The binder covers a mostly helical, arginine-rich surface of the FAD assembly factor SdhE from Gammaproteobacteria, along with an adjoining loop.

Target: MDPAADLRRLRWRCRRGMRELDQLFERWLAREYPTAGDAERGVFLRLLDCEDDRLWRWFMGYEACPDAELAALIARIRALPA

Starting antibody Fv: VH: QVQLQESGPGLVKPSETLSLTCTVSGGSISESFLEWGWIRQPPGKGLEWIGSIFNFVFTFYNPSLKSRVTISVDTSKNQFSLKMNSMTAADTAVYYCAREELKALGPGSRRKVLHFDYWGQGTLVTVSS VL: QSALTQPPSVSGAPGQRVAISCTGSSADSDDGAPVHWYQQLPRTAPKLLIYGGNIRASGVPDRFSGSQSGTSASLVITGLQPEDEADYFCQSLDLSSGEDVFGTGTKVTVL

The predicted pose of the binder on its target:
Amino acid sequence: MDPAADLRRLRWRCRRGMRELDQLFERWLAREYPTAGDAERGVFLRLLDCEDDRLWRWFMGYEACPDAELAALIARIRALPA
Amino acid sequence: QVQLQESGPGLVKPSETLSLTCTVSGGSISESFLEWGWIRQPPGKGLEWIGSIFNFVFTFYNPSLKSRVTISVDTSKNQFSLKMNSMTAADTAVYYCAREELKALGPGSRRKVLHFDYWGQGTLVTVSS
Amino acid sequence: QSALTQPPSVSGAPGQRVAISCTGSSADSDDGAPVHWYQQLPRTAPKLLIYGGNIRASGVPDRFSGSQSGTSASLVITGLQPEDEADYFCQSLDLSSGEDVFGTGTKVTVL
Repeated sequence: MDPAADLRRLRWRCRRGMRELDQLFERWLAREYPTAGDAERGVFLRLLDCEDDRLWRWFMGYEACPDAELAALIARIRALPA
Repeated sequence: QVQLQESGPGLVKPSETLSLTCTVSGGSISESFLEWGWIRQPPGKGLEWIGSIFNFVFTFYNPSLKSRVTISVDTSKNQFSLKMNSMTAADTAVYYCAREELKALGPGSRRKVLHFDYWGQGTLVTVSS
Repeated sequence: QSALTQPPSVSGAPGQRVAISCTGSSADSDDGAPVHWYQQLPRTAPKLLIYGGNIRASGVPDRFSGSQSGTSASLVITGLQPEDEADYFCQSLDLSSGEDVFGTGTKVTVL
């Protein structure tokens, strides 16, 4: 698997058509992905598989995420400065 | 309006390295959801993608050229550059810089495009003794 | 590197309809790889004409239209005009390889 092809696919998946989600995902991809280990990258892939309405509720704090690994990642992404 | 302009030598000797720079005006090279690319066109022939860069460091290259190509960004000058080693006569072409935009086709839409929305004028590079 | 396949040339008289095919775009992805079209007038840089298979770029006359199904895309020019004489290139992203892939190019000649 070519790492460059993986990254282009990941960036494609990060673009959701919702400005707030798009900026949050791009921020994490730009700042955290380069140094993330395989486990953390795997949690991010699972997060990207979630439905946008659900992601929105979690990131805005309207609903608690029931998956502990996803919830921890959501918190880390939300903590990144704009 | 965003504008791109290539600069660099028009003549390169065989086996030497091509170095081109693209200067971006009317917009920031740091803007999200953009990629910055190089495309070439041998005279009378088609377009060949050379490679693209995003987030200053993440590069994607045409596999047939990958061993000879480096694309880099200088954010302080709002520029990105192409270096291509070991030039031959077959590398004679017009070289274009261009911007790619990763764009969603609506709020919450799964439909996305990645297309070249702005192109430089192109610069002819001739490889000759 | 693979190229998308286009006919080398098509021609038509003013007012006629011409169509340009583009085949070989990726069918391996559920999201599909939309096909984009560029017009390259003589001695100029390419210019975005159609993107996302069927969306006209700003300022492009409605006599240009695009469609896409499966691994094939088509650019249609109706009411052909002398200024439409140009080279036309399709392009898509191959998500499996991460490559931008251009078509082989089609020269449109206005008779």

Every structure and outcome here is a prediction, with no measured affinity behind it. Numbering is sequential along each chain; binder residues carry VH or VL, and unprefixed residues belong to the target.

At the start, R8 forms salt bridges with VH E35, VH E100 and VL D100, and VH E35 also pairs with R11. Phenylalanines from CDR-H2 gather around L7, while leucines from CDR-H3 and CDR-L3 surround W12. Each variant makes its swaps on the template, the best design so far.

## Variant 1

VL G98A is expected to help. This CDR-L3 position keeps its backbone hydrogen bond to R8 and now rests against A5 and R8, suggesting that the added methyl fills a small gap. The swap enters the template.

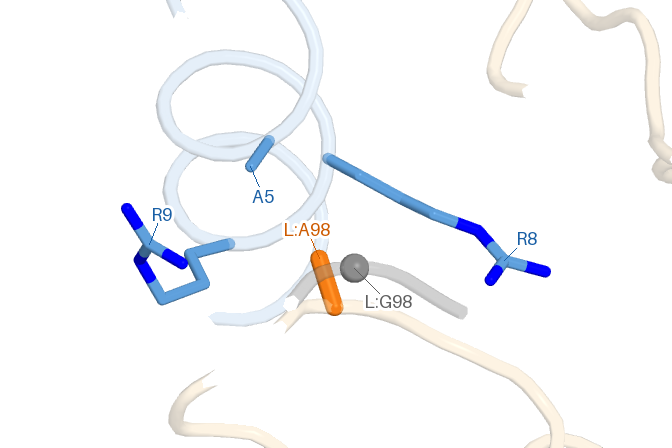
VL G98A beside A5, R8 and R9, with the old residue gray, the new one orange and the target blue. These views use one predicted model apiece and draw its polar contacts as dashes; the discussion ignores those that don't recur across predictions.

## Variant 2

VH S109Y, in CDR-H3, is expected to hurt and is dropped. Serine and tyrosine both merely graze R16, so the ring gains no packing. The contacts do not explain the penalty.

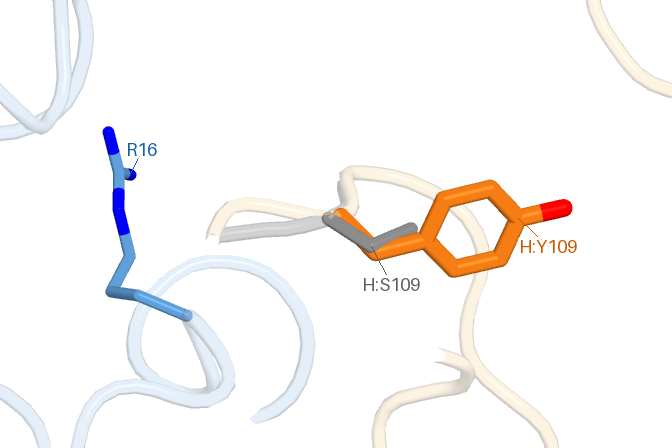
VH S109Y near R16.

## Variant 3

Together, VH E35G and VH F58N are expected to hurt badly, and no reliable binding pose emerges. Glycine removes the CDR-H1 carboxylate that bridges R8 and R11, while asparagine replaces the CDR-H2 ring lying against L7 and P34. Either loss could be responsible, and neither swap is kept.

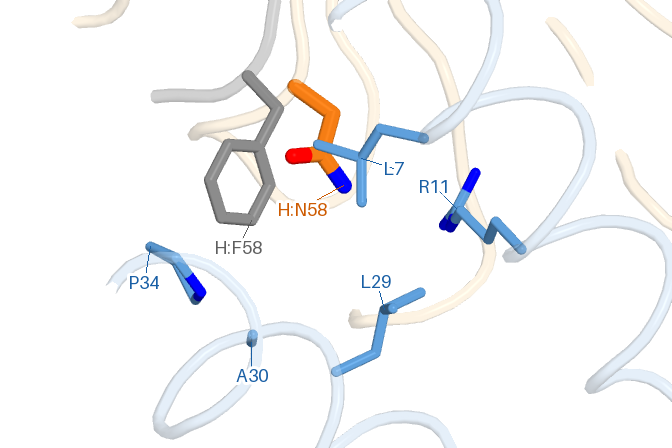
VH F58N laid onto the template's pose, with L7, A30 and P34.

## Variant 4

VH E35Y alone is expected to hurt severely. Again the binder cannot be placed with confidence. Tyrosine is neutral and bulky, so it probably forfeits the charge pairing with R8 and R11 and may crowd them too. Glutamate stays.

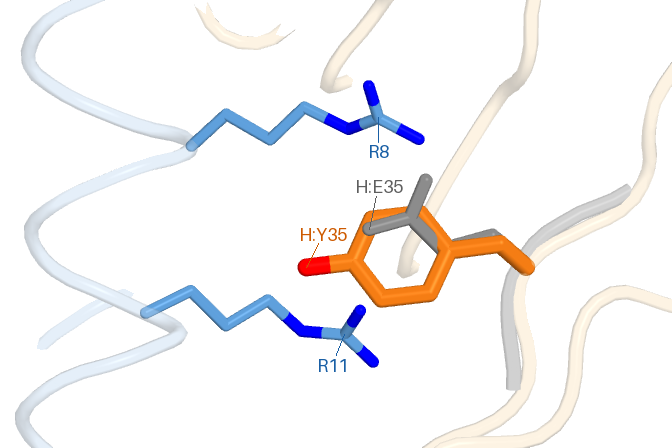
VH E35Y laid onto the template's pose, beside R8 and R11.

## Variant 5

The pair VH S32L and VL E99Q is expected to help, and both join the template. In CDR-H1, serine has no stable partner, whereas leucine lies across Q23, E26 and R27, whose side-chain carbons offer a nonpolar surface. VL position 99 only brushes R8 either way. Elsewhere, VH N55 gains a hydrogen bond to the A30 backbone and VH R110 a salt bridge with D52. Leucine looks the likelier contributor, but is not tested alone.

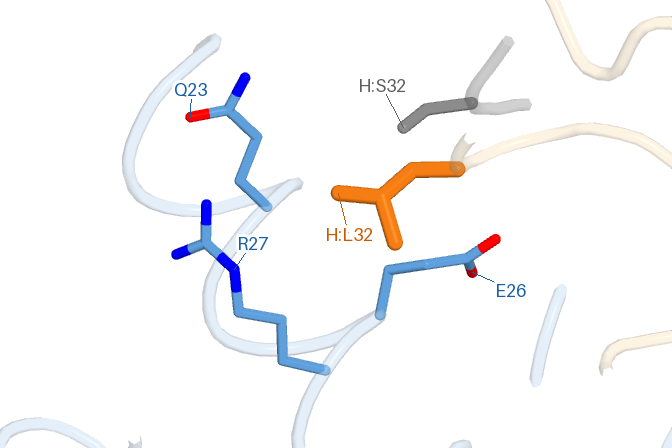
VH S32L with Q23, E26 and R27.

## Variant 6

VH L32S with VL S97G is expected to hurt greatly, so the template stands. Restoring serine reduces the packing on Q23, E26 and R27 to a faint touch on E26, and neighbouring VH F33 loses its backbone hydrogen bond to E26. VL position 97 has little contact before or after, though glycine could loosen CDR-L3 and share the blame.

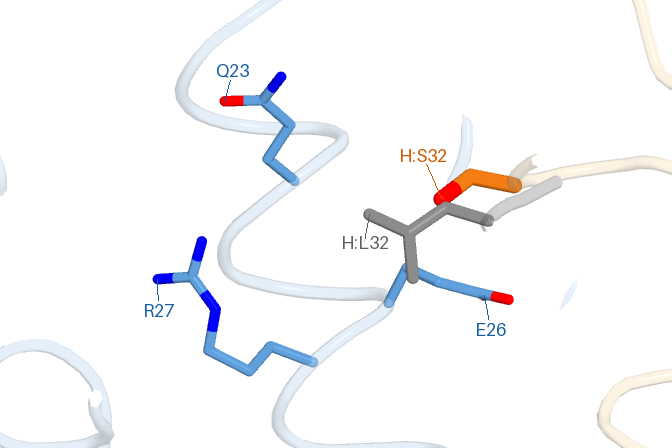
VH L32S with Q23, E26 and R27.

## Variant 7

VH F54W and VH F56E, both in CDR-H2, are expected to help. Tryptophan retains phenylalanine's contacts with R11, E26 and L29 and extends to L7 and A30. VH position 56 has no lasting target contact in either form. The broader ring plausibly covers this partly hydrophobic patch better, although the two effects are not separated. Both swaps carry forward.

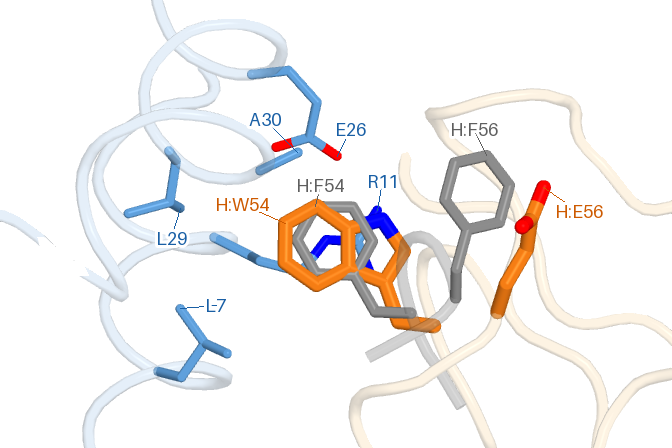
VH F54W and VH F56E with L7, R11, E26, L29 and A30.

## Variant 8

VH F60R is expected to hurt a great deal and is discarded. The CDR-H2 phenylalanine sits against A4 and R8, while arginine keeps only R8. A positive charge next to R8 is probably unwelcome, and CDR-H1 contacts shift as well.

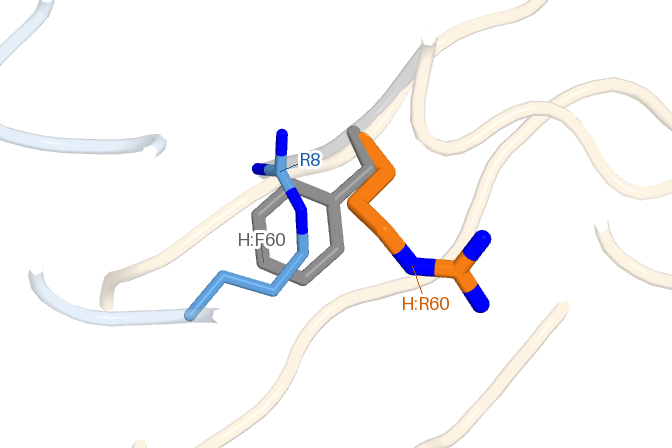
VH F60R beside R8, with the old binder laid onto the new pose.

## Variant 9

VH L102G is expected to make little difference. This CDR-H3 leucine touches R11, W12 and R15, with a backbone hydrogen bond to R15; glycine scarcely reaches R15. New contacts may compensate, including VH A104 against R15 and a backbone hydrogen bond between VH G108 and R16. The template keeps leucine.

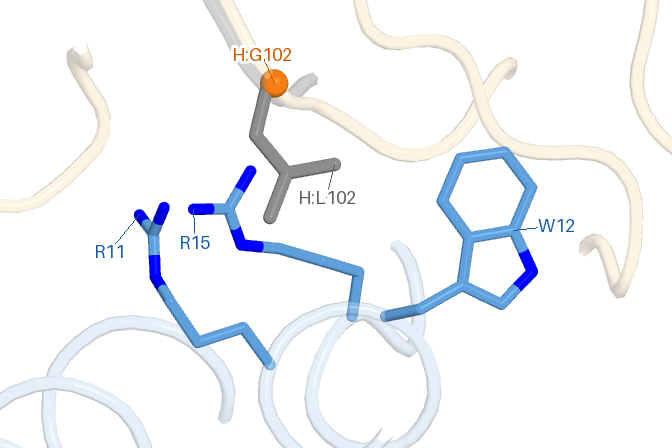
VH L102G with R11, W12 and R15.

## Variant 10

Combining VH E35G with VL L95K is expected to hurt badly, leaving no dependable pose. The acid serving R8 and R11 disappears, and a leucine against W12 becomes a cation facing a basic surface. Losing the glutamate fits variants 3 and 4, but the lysine's share is unknown. Both are dropped.

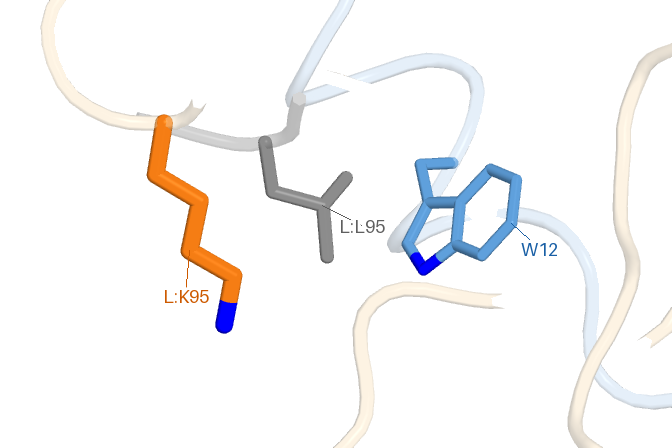
VL L95K laid onto the template's pose, beside W12.

## Variant 11

VL L93I is expected to be neutral and is not adopted. The CDR-L3 side chain remains on W12 and adds contact with R8, but rebranching a hydrophobic residue of the same size apparently gains little.

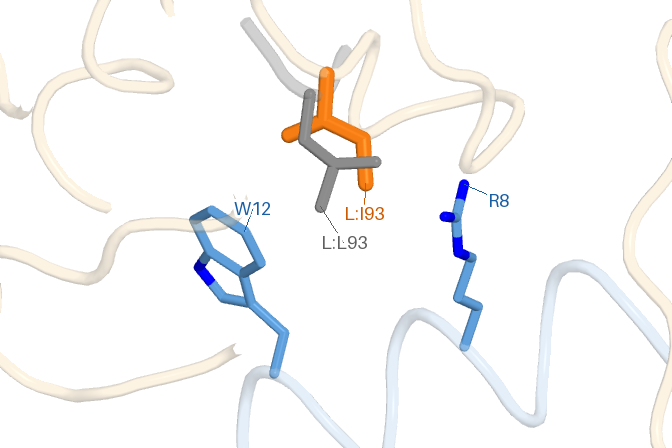
VL L93I with R8 and W12.

## Variant 12

For VH G106V, no real change is expected. This CDR-H3 position only skims G17 with either residue, so valine seems to have nothing to fill. Glycine stays.

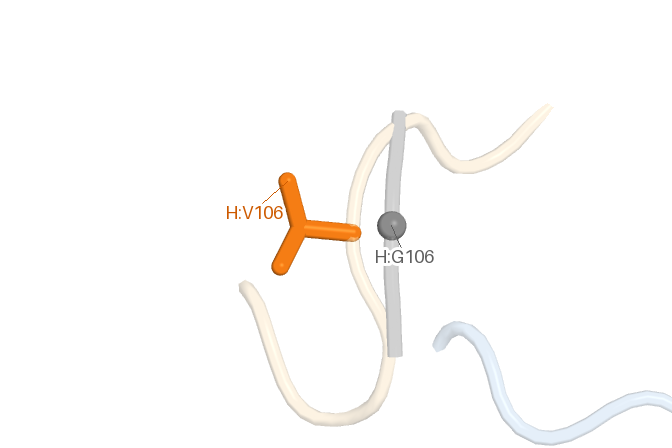
VH G106V, with no target residue close enough to draw.

## Variant 13

VH G108N plus VL L93W is expected neither to help nor to hurt. In CDR-H3, asparagine turns a glancing contact with G17 into a hydrogen bond between backbones. Tryptophan spreads from W12 onto R8 and R9. The extra contacts bring no net predicted gain, and the template is unchanged.

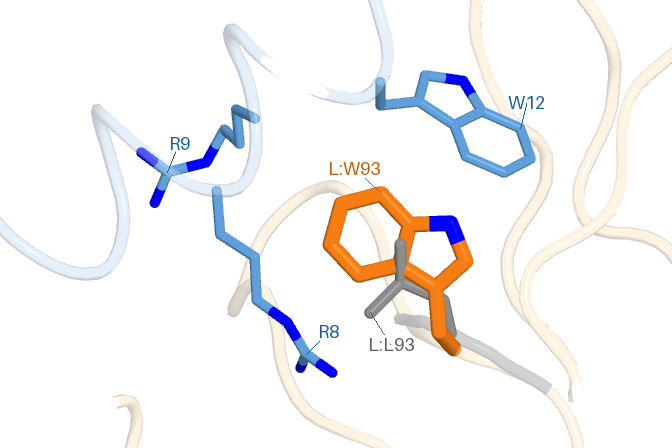
VL L93W with R8, R9 and W12.

## Variant 14

VH F60Y and VH L114P together are expected to hurt heavily and are set aside. Tyrosine preserves the contacts with A4 and R8, while proline loses a light touch on R8 and W12. Also in CDR-H3, VH L102 leaves R11 and VH K112 loses its hydrogen bond to the R15 backbone. Proline may distort that loop, though a cost from the tyrosine hydroxyl cannot be excluded.

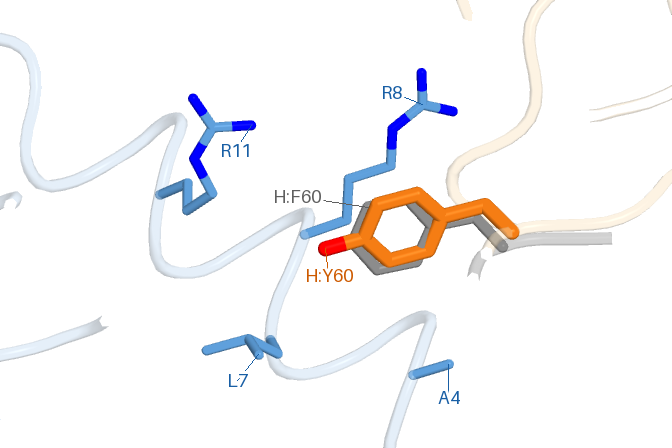
VH F60Y with A4, L7, R8 and R11.

## Variant 15

VH W54F with VH K103E is expected to hurt. The smaller ring holds R11, E26 and A30 but gives up L7 and L29, while VH position 103 hardly meets R15 with either charge. This agrees with variant 7 in pointing toward tryptophan, though again a second swap clouds the comparison. The template stands.

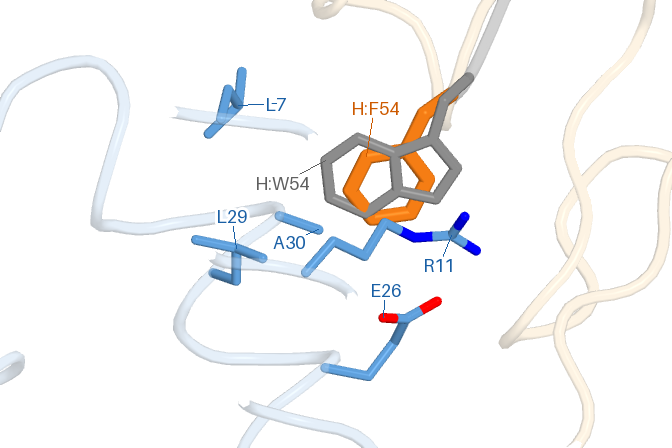
VH W54F with L7, R11, E26, L29 and A30.

## Variant 16

VH G106L is expected to leave binding about the same. Like glycine and valine, leucine only grazes G17, suggesting a position at the rim of the interface. It is not kept.

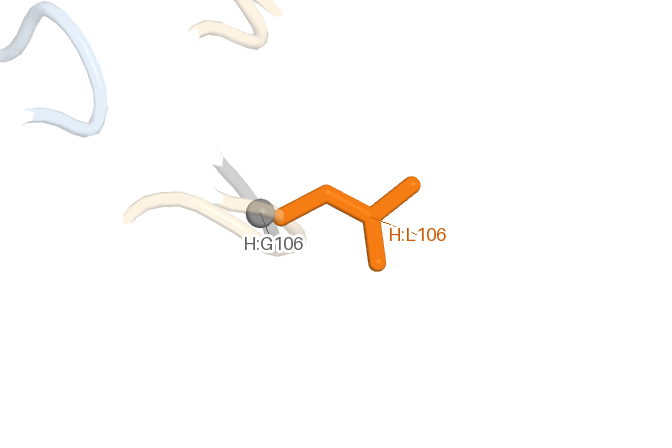
VH G106L, with no target residue near enough to show.

## Variant 17

Little net effect is expected from VH G108S with VL L93T. Serine replaces a loose contact with hydrogen bonds to the R16 backbone and to D52, while threonine stays against W12. Such polar bonds may only repay the cost of displacing water, or the swaps may offset each other. Neither is retained.

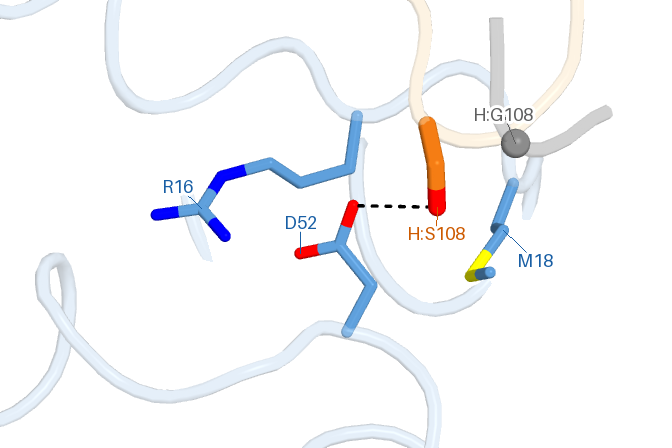
VH G108S with R16, M18 and D52.

## Variant 18

VL L93F is expected to help and enters the template. Phenylalanine contacts R8 as well as W12, and framework VH W49 also meets R8, while VL A98 loses its packing there. A flat ring may suit the arginine and indole faces. Isoleucine reaches the same residues without benefit, and tryptophan brings no gain in its paired variant, so shape and size probably both matter.

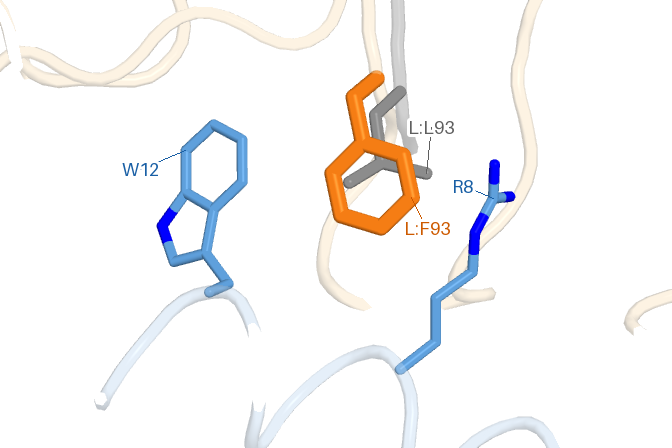
VL L93F with R8 and W12.

## The resulting design

Variant 18 is the best overall, carrying VH S32L, VH F54W, VH F56E, VL L93F, VL G98A and VL E99Q. It is predicted to bind far better than the start, with a confidently modelled interface.

Final Fv: VH: QVQLQESGPGLVKPSETLSLTCTVSGGSISELFLEWGWIRQPPGKGLEWIGSIWNEVFTFYNPSLKSRVTISVDTSKNQFSLKMNSMTAADTAVYYCAREELKALGPGSRRKVLHFDYWGQGTLVTVSS VL: QSALTQPPSVSGAPGQRVAISCTGSSADSDDGAPVHWYQQLPRTAPKLLIYGGNIRASGVPDRFSGSQSGTSASLVITGLQPEDEADYFCQSFDLSSAQDVFGTGTKVTVL

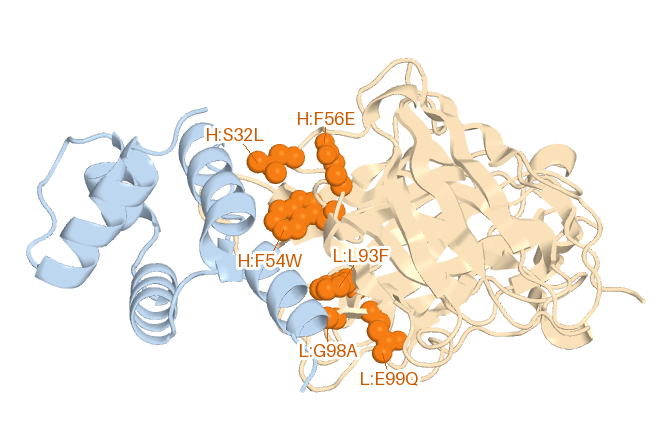
The whole final complex, with the target pale blue, the binder pale orange and side chains that differ from the start as orange spheres.

## What this target wants

The predictions favor acids facing the central arginines: VH E35 between R8 and R11, joined at R8 by the untested VH E100 and VL D100. Around them they favor aromatic cover, with VL F93 on R8 and W12, VH F60 on A4 and R8, and the small VL A98 beside A5. Paired swaps also support a broad ring at VH 54 and leucine at VH 32.

The changes to avoid are removing the VH E35 carboxylate, placing a positive charge at VH 60 and putting tyrosine at VH 109. Proline at VH 114 is also suspect. Extra bulk at VH 106 or added hydrogen bonds at VH 108, both facing the target's loop, bring no predicted gain in the variants tried.